Scientist: The target is a bacterial predicted nuclease of the RNase H fold, HicB family.

Target sequence: MAKIYYIYPAVFHYDPDVKGVGVTFPDLPGCVSHGEDEEDAFRMAQEALAGHLYTMMENKEEIPAPSKLSEINLEEYKEEGEQVALVLVSVSKKAVQEIGQKSVKKTLTIPKWLNDLGEKHDVNFSQILQEALKHHLGVNH

Starting minibinder sequence: SDIFREVRFFLRELMKAFKKGSKEERKIILEILEELEEEIDEADDSDYKIKRMIKFALRYIRRNI

Backbone model:
Amino acid sequence: MAKIYYIYPAVFHYDPDVKGVGVTFPDLPGCVSHGEDEEDAFRMAQEALAGHLYTMMENKEEIPAPSKLSEINLEEYKEEGEQVALVLVSVSKKAVQEIGQKSVKKTLTIPKWLNDLGEKHDVNFSQILQEALKHHLGVNH
Amino acid sequence: SDIFREVRFFLRELMKAFKKGSKEERKIILEILEELEEEIDEADDSDYKIKRMIKFALRYIRRNI
Repeated sequence: MAKIYYIYPAVFHYDPDVKGVGVTFPDLPGCVSHGEDEEDAFRMAQEALAGHLYTMMENKEEIPAPSKLSEINLEEYKEEGEQVALVLVSVSKKAVQEIGQKSVKKTLTIPKWLNDLGEKHDVNFSQILQEALKHHLGVNH
Repeated sequence: SDIFREVRFFLRELMKAFKKGSKEERKIILEILEELEEEIDEADDSDYKIKRMIKFALRYIRRNI
């Protein structure tokens, strides 16, 4: 019996003062998300779960086993004025594995003198571009 | 969606550091997230979502500190 999915319980958070639906995972601290409505929140939960598991696997971290829904004290996750619900979220093992395969090709033109200088110094143009874009956009990924 | 992925990665790394950290390091992480939450302006649709994600991380930290 082979399982082809990772399945984890998520908590959907409904706060009348905040638009949309918040998402947390009891077994995966830091795996948090948000959707504009329940359908969007479910999709965002899938994306968050897949990314979180991928990163843990890439870093060779021990992955916590999912809790059973019957063993979760849902009131523990509820703050005043909030409603909460338990939702099972699944992602395929293939989808998690494929996160590491996503790269896109970009065809760029740079001045010849700059290209020749970079080649002389054995620079990795793709890596430099990625770091420059992350810095320009204010991200550290 | 890329910004939310970056925030999740950041929070994941902070939670990992929180779990392994000393009592003093855990307090520093709490202070960092509290300052970040306070500095986020909710006027932008992306900003309120990011603030909410940070609030969830703070809930976890406060319960486990």

Every structure and binding effect we discuss is computed rather than measured.

What happens with R8E and R12A in the binder's helix 1, together with K49A in helix 3?

Colleague: Predicted affinity is far lower. In the parent, Arg8 rests against target Val32 and Ala48, while Arg12 and Lys49 form salt bridges with target Glu61 and Glu36. Removing three positive charges and adding a negative one probably suits this acidic surface poorly, but the design has no reliable pose, and no single edit can be blamed.

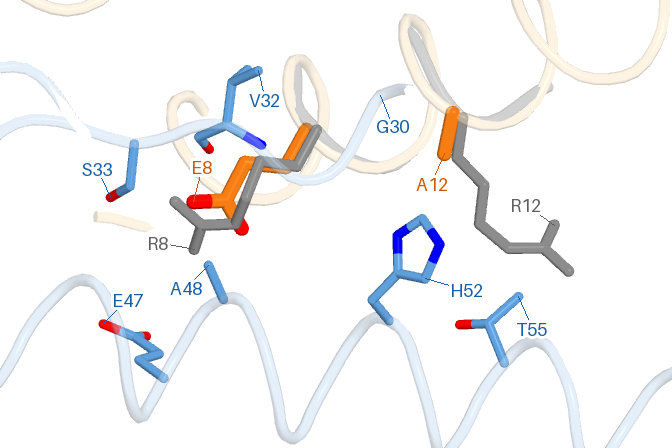
R8E and R12A laid onto the parent's pose near target Val32, Glu47, Ala48 and His52, with old side chains gray, new ones orange and target residues blue. Each close-up shows one of several predicted models, with close polar atoms joined by dashes; a bond that most other predictions lack is treated as absent in the text.

Scientist: What about K16R, K49Y and F56M on the starting design?

Colleague: The modelled interaction gets much weaker. The parent's Lys16 and Lys49 pair with target Glu61 and Glu36, and its Phe56, in helix 3, lies across target His13, Gly22, Thr24 and Val32. Tyrosine cannot keep a salt bridge, and methionine lacks a flat ring. Either could matter, though the new contacts cannot be placed with confidence.

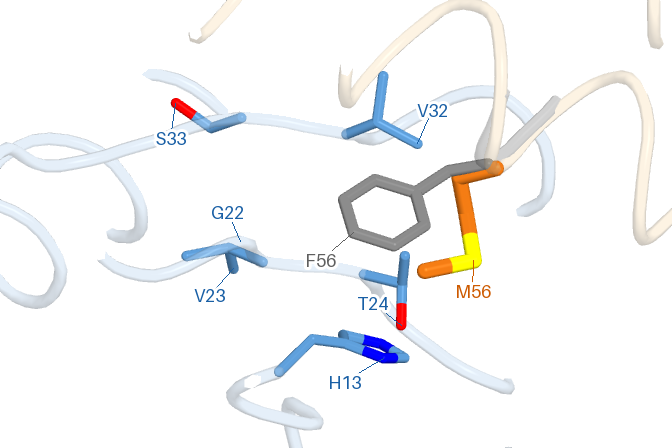
F56M laid onto the parent's pose, with target His13, Gly22, Thr24 and Val32.

Scientist: And R63V alone, near the end of helix 3?

Colleague: That design is predicted to bind more weakly. The binder's Arg63 holds target Glu76 through packing, a salt bridge and a hydrogen bond to its backbone. Valine, short and nonpolar, makes no lasting contact with the target.

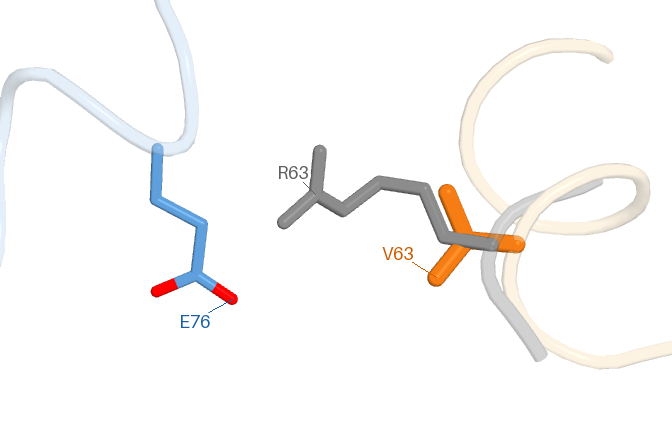
R63V shown with target Glu76.

Scientist: How does K19Y fare, in helix 1?

Colleague: It is inferior by the score. Tyrosine sits against target Pro29 just as lysine does, while elsewhere the binder's Arg63 loses its packing against target Glu76. The local contacts don't explain the decline.

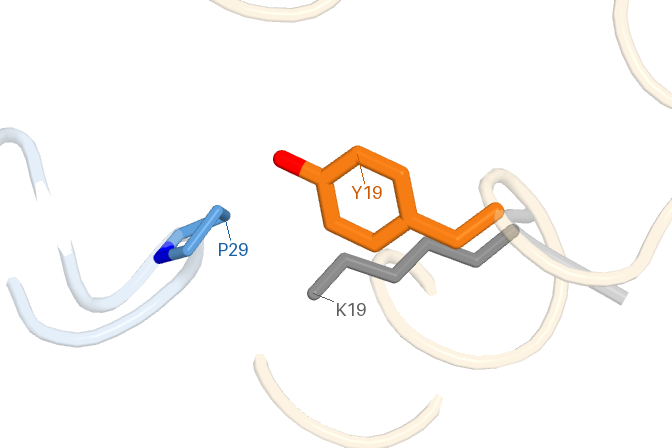
K19Y beside target Pro29.

Scientist: What does K49A do by itself?

Colleague: It is predicted to destabilize the complex. Alanine still touches target His34, but the salt bridge to target Glu36 goes, and the binder's Lys19 comes away from target Pro29. This suggests that the charge of Lys49 is useful in this parent, beyond its packing.

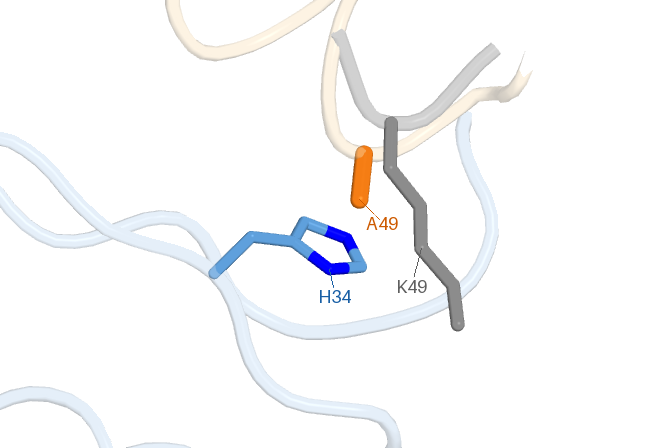
K49A near target His34, with the parent laid onto the new pose.

Scientist: What about M53F, in the middle of helix 3?

Colleague: Predicted affinity is lower. The binder's Met53 covers target Val32 and Ser33, and phenylalanine reaches His34 as well. But the pose shifts: binder Phe4 and Lys49 gain contacts, while Arg5 loses its salt bridge to target Glu47, and Arg12 and Lys19 lose packing. The rigid ring may fit only at a cost elsewhere.

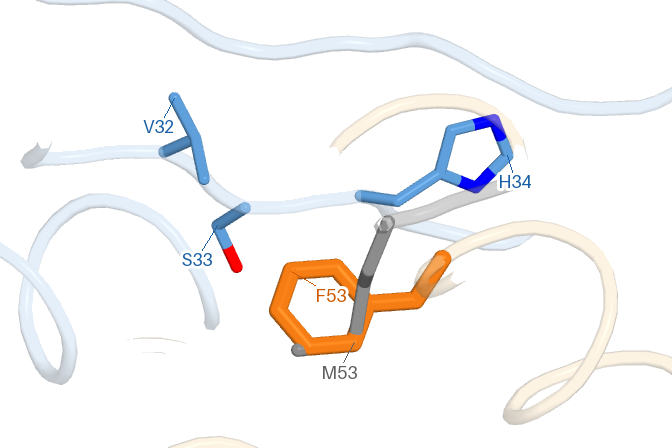
M53F with target Val32, Ser33 and His34, the parent laid onto the new pose.

Scientist: Suppose R12A and K49A come with R52S.

Colleague: The modelled interaction gets weaker. The binder's Arg52, in helix 3, hydrogen bonds to the backbone of target His13 and Gly20 and lies along Val18, Gly22 and His34. Serine reaches only His34. The alanines give up salt bridges to target Glu61 and Glu36. New bridges, from binder Arg8 to target Glu47 and binder Lys55 to target Asp15, apparently don't cover the combined loss.

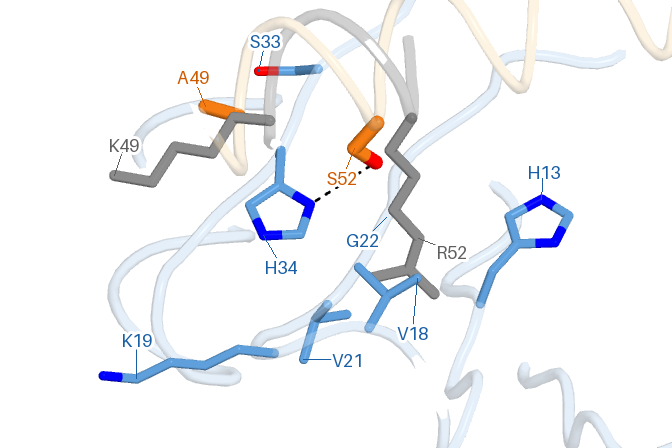
R52S and K49A with target His13, Val18, Gly22 and His34.

Scientist: How about a polar side chain at binder position 63, with R63N?

Colleague: This design is inferior to the parent by the score. Like valine, asparagine keeps no steady hold on the target, and the salt bridge from binder Arg5 to target Glu47 also disappears. Polarity alone seems insufficient: engaging target Glu76 probably takes arginine's length and charge.

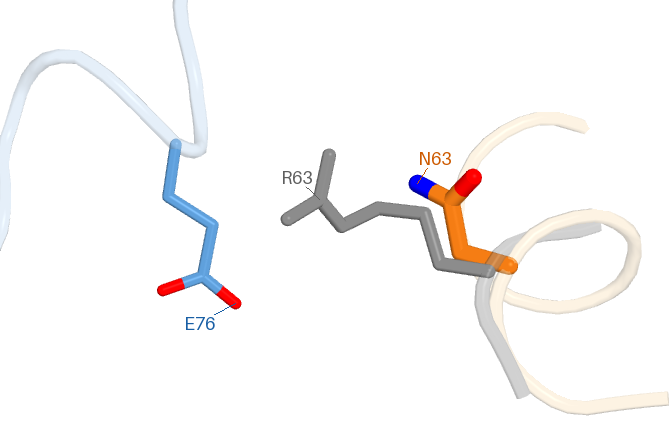
R63N shown with target Glu76.

Scientist: What does L11T do in helix 1?

Colleague: Predicted affinity is about unchanged. Leucine and threonine both merely graze target Gly30 and Val32. The binder moves and trades contacts, with its Phe4 gaining target Met44 and its Met15 losing target Pro29, among others. The starting design remains the parent.

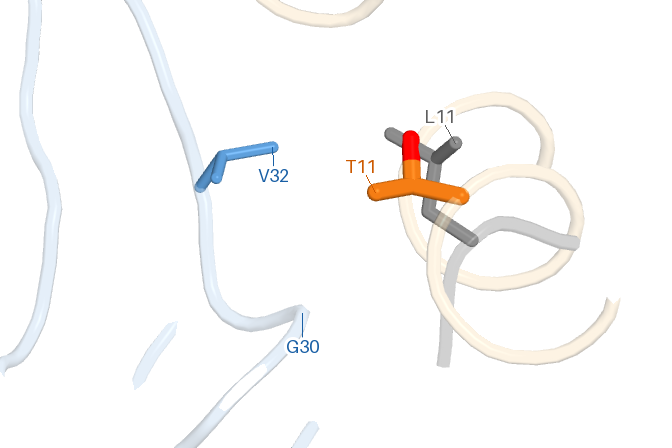
L11T near target Gly30 and Val32.

Scientist: And R59T, in helix 3?

Colleague: The edit is predicted to destabilize the complex. The binder's Arg59 forms salt bridges with target Glu79 and Glu82, and hydrogen bonds to target His13 and the Tyr77 backbone. Threonine offers only a hydrogen bond to Glu79. Binder Arg63 picks up a bridge to that glutamate, but the acidic patch seems to prefer a long, positive side chain at position 59.

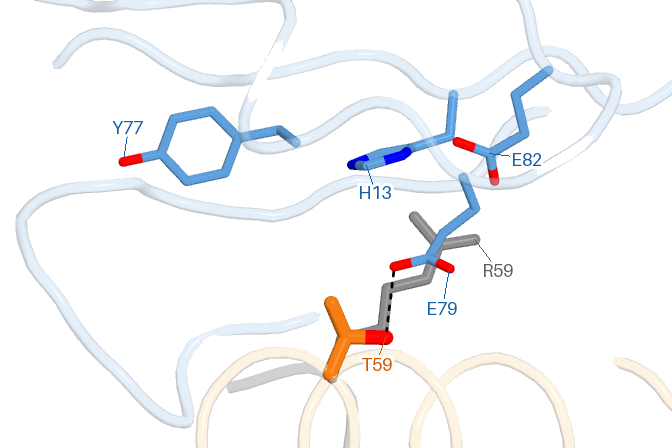
R59T with target His13, Tyr77, Glu79 and Glu82.

Scientist: Back at binder position 11, what about L11M?

Colleague: It is predicted to bind far more weakly. Methionine only brushes target Gly30, where leucine brushes Gly30 and Val32. Binder Lys19 loses target Pro29, but binder Phe4, Arg8 and Met15 all gain contacts. These changes don't account for so large a drop.

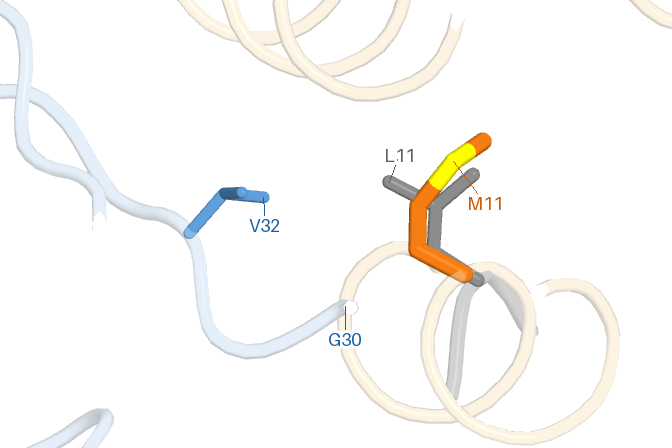
L11M near target Gly30 and Val32.

Scientist: What comes of E13K, K19P and R52M together?

Colleague: The design is far inferior by the score, and its pose is uncertain. In the parent, Glu13 hardly meets target Asn59, Lys19 leans on target Pro29, and Arg52 bonds to the target's backbone. Methionine cannot donate those hydrogen bonds, and proline may disturb helix 1, but the effects cannot be separated.

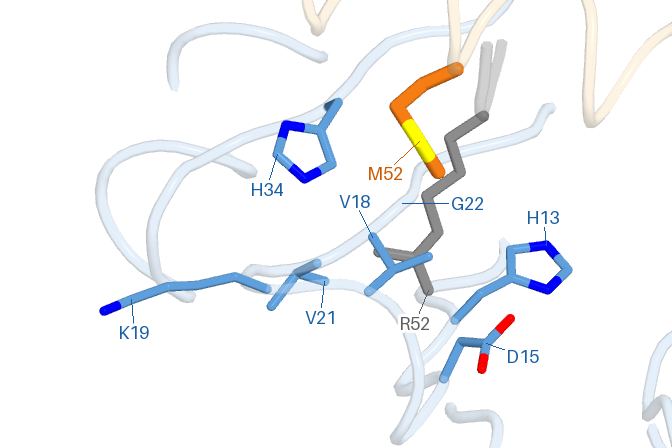
R52M with target His13, Val18, Gly22 and His34.

Scientist: How does R12S fare alone?

Colleague: Predicted affinity is higher, and this design becomes the parent. The binder's Arg12 lies against target His52 and Thr55 and pairs with Glu61, whereas serine hydrogen bonds to His52. The pose shifts, bringing binder Phe4, Arg5 and Arg8 against target His34, Glu47 and Ser33, respectively. A small polar side chain may let helix 1 settle better, outweighing losses that include the bridge from binder Lys16 to target Glu61.

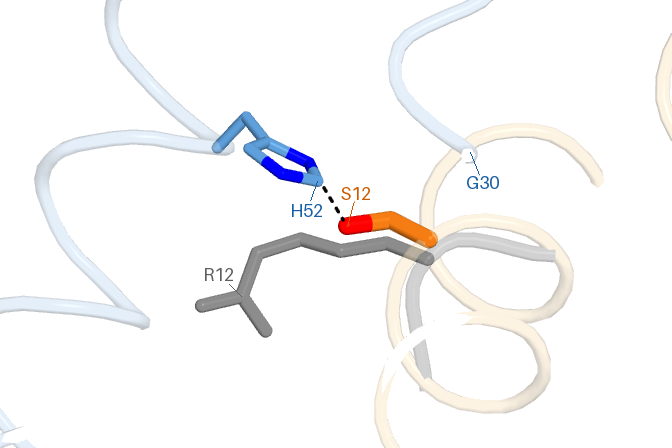
R12S with target Gly30 and His52, the earlier binder laid onto the new pose.

Scientist: With R12S carried forward, what does Y60W do in helix 3?

Colleague: The modelled interaction gets much weaker. Either ring rests on target Pro29, but with tryptophan the binder shifts. Its Arg8 loses its hold on target Ser33, and its Arg5 stops packing against target Glu47 and comes near the like charge of target Lys102. The larger ring may be unseating helix 1 indirectly.

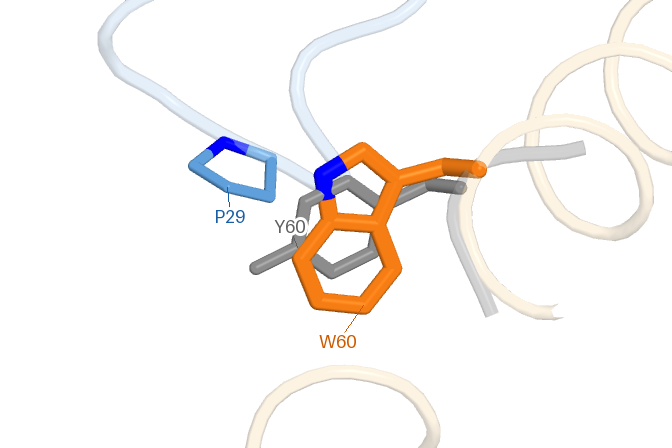
Y60W beside target Pro29.

Scientist: And F56L?

Colleague: That design is predicted to bind more weakly. Leucine keeps the contacts with target His13, Gly22 and Thr24 but misses Val32. The pose moves, and binder Arg52 loses a salt bridge to target Glu82. Being hydrophobic is apparently not enough here, since the broader phenylalanine ring spans the whole patch.

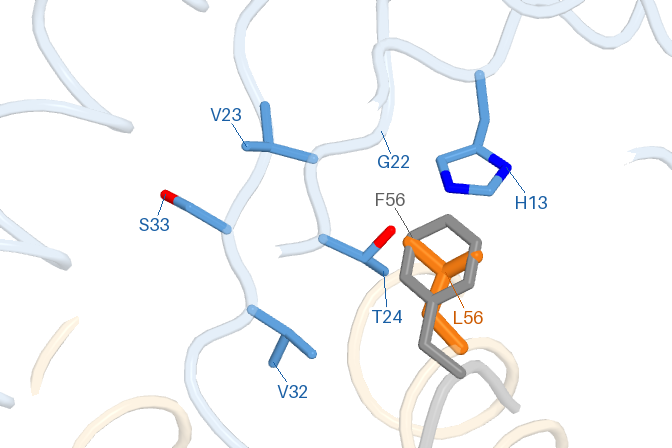
F56L with target His13, Gly22, Thr24 and Val32.

Scientist: What happens with R8Y?

Colleague: Predicted affinity is much lower. In this parent, Arg8 lies along target Val32 and Ala48, hydrogen bonds to Ser33 and the Met44 backbone, and forms a salt bridge with Glu47. No dependable pose emerges for tyrosine, which presumably cannot supply that mix of flexible reach, hydrogen bonding and charge.

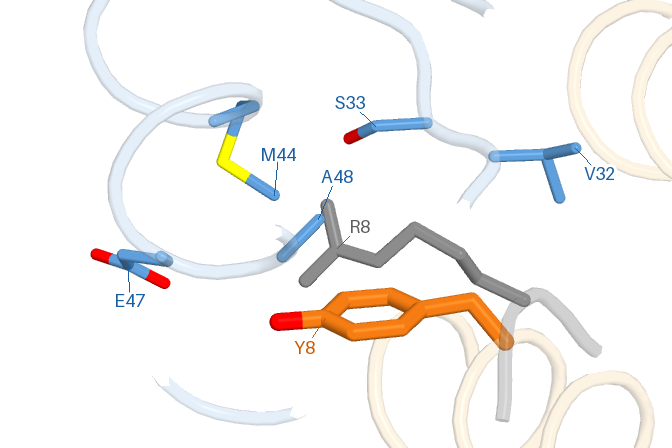
R8Y with target Val32, Ser33, Met44, Glu47 and Ala48.

Scientist: What about M15V in helix 1, with M53I and Y60W in helix 3?

Colleague: Together they are predicted to stabilize the complex, and all three carry forward. Each keeps its predecessor's partners: Val15 on target Pro29 and Gly30, Ile53 on target Val32 and Ser33, and Trp60 on target Pro29. Binder Phe4 gains target Ser33 and Met44, though binder Arg52 loses its bridge to target Glu82. Since Y60W alone is far inferior, the compact branched residues may help accommodate it, but no one edit can take the credit.

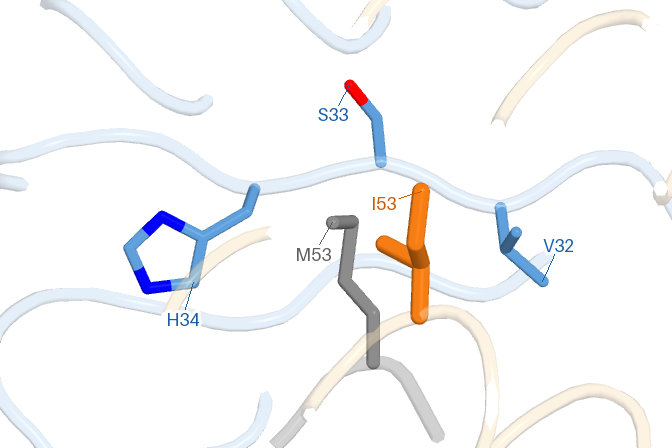
M53I with target Val32, Ser33 and His34.

Scientist: On that parent, what do F9G, K16S and F56K do?

Colleague: The design is predicted to bind far more weakly. The parent's Phe9 only skims target Thr55, while its Lys16 touches target His52 and hydrogen bonds to Thr55. Glycine may loosen helix 1, serine may fall short, and Lys56 puts a charge where a ring covers target Gly22 and Val32. Without a trustworthy pose, these remain guesses.

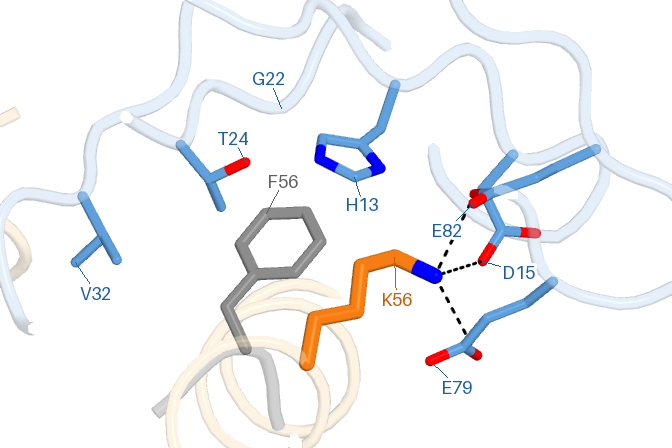
F56K with target His13, Gly22, Thr24, Val32 and nearby acidic residues.

Scientist: Which design is best overall?

Colleague: The one carrying R12S, M15V, M53I and Y60W. It is far superior to the start by the score, and its interface is predicted with confidence.

Its sequence: SDIFREVRFFLSELVKAFKKGSKEERKIILEILEELEEEIDEADDSDYKIKRIIKFALRWIRRNI

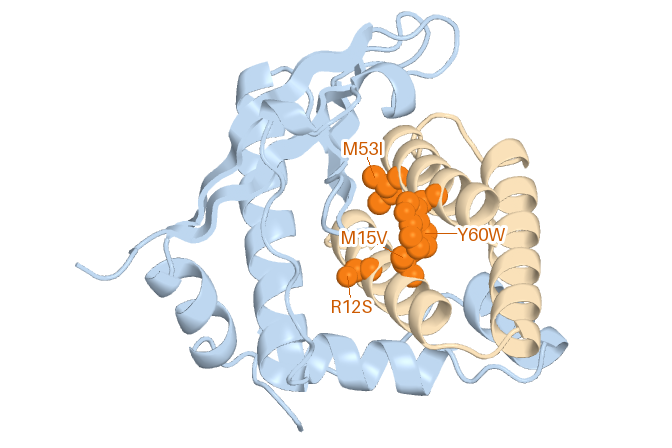
The whole final complex, with the target pale blue, the binder pale orange and side chains that differ from the start as orange spheres.

Scientist: So what does this target want from a binder?

Colleague: The predictions favor a hydrophobic center bordered by long, positive side chains. At the center, binder Phe56 spreads an aromatic ring over target His13, Gly22, Thr24 and Val32. Beside it, binder Val15, Ile53 and Trp60 are favored as a set, covering target Pro29, Gly30, Val32 and Ser33.

Around that center, they favor binder Arg8 facing target Glu47, Arg59 and Arg63 at the acidic stretch around target Glu76 and Glu79, and Lys49 by target His34. Binder Arg52 bonds to the target's backbone and looks worth keeping, though that evidence comes from combined edits. Binder position 12 does better with a small serine bonding to target His52 than with arginine.

The predictions argue against shortening or neutralizing those positive anchors, and against giving the binder Leu56, Met11, Tyr19, Phe53, or Trp60 without its companion edits. A side chain that keeps or adds a local contact can still lower predicted affinity, so each edit needs judging by how the whole binder sits.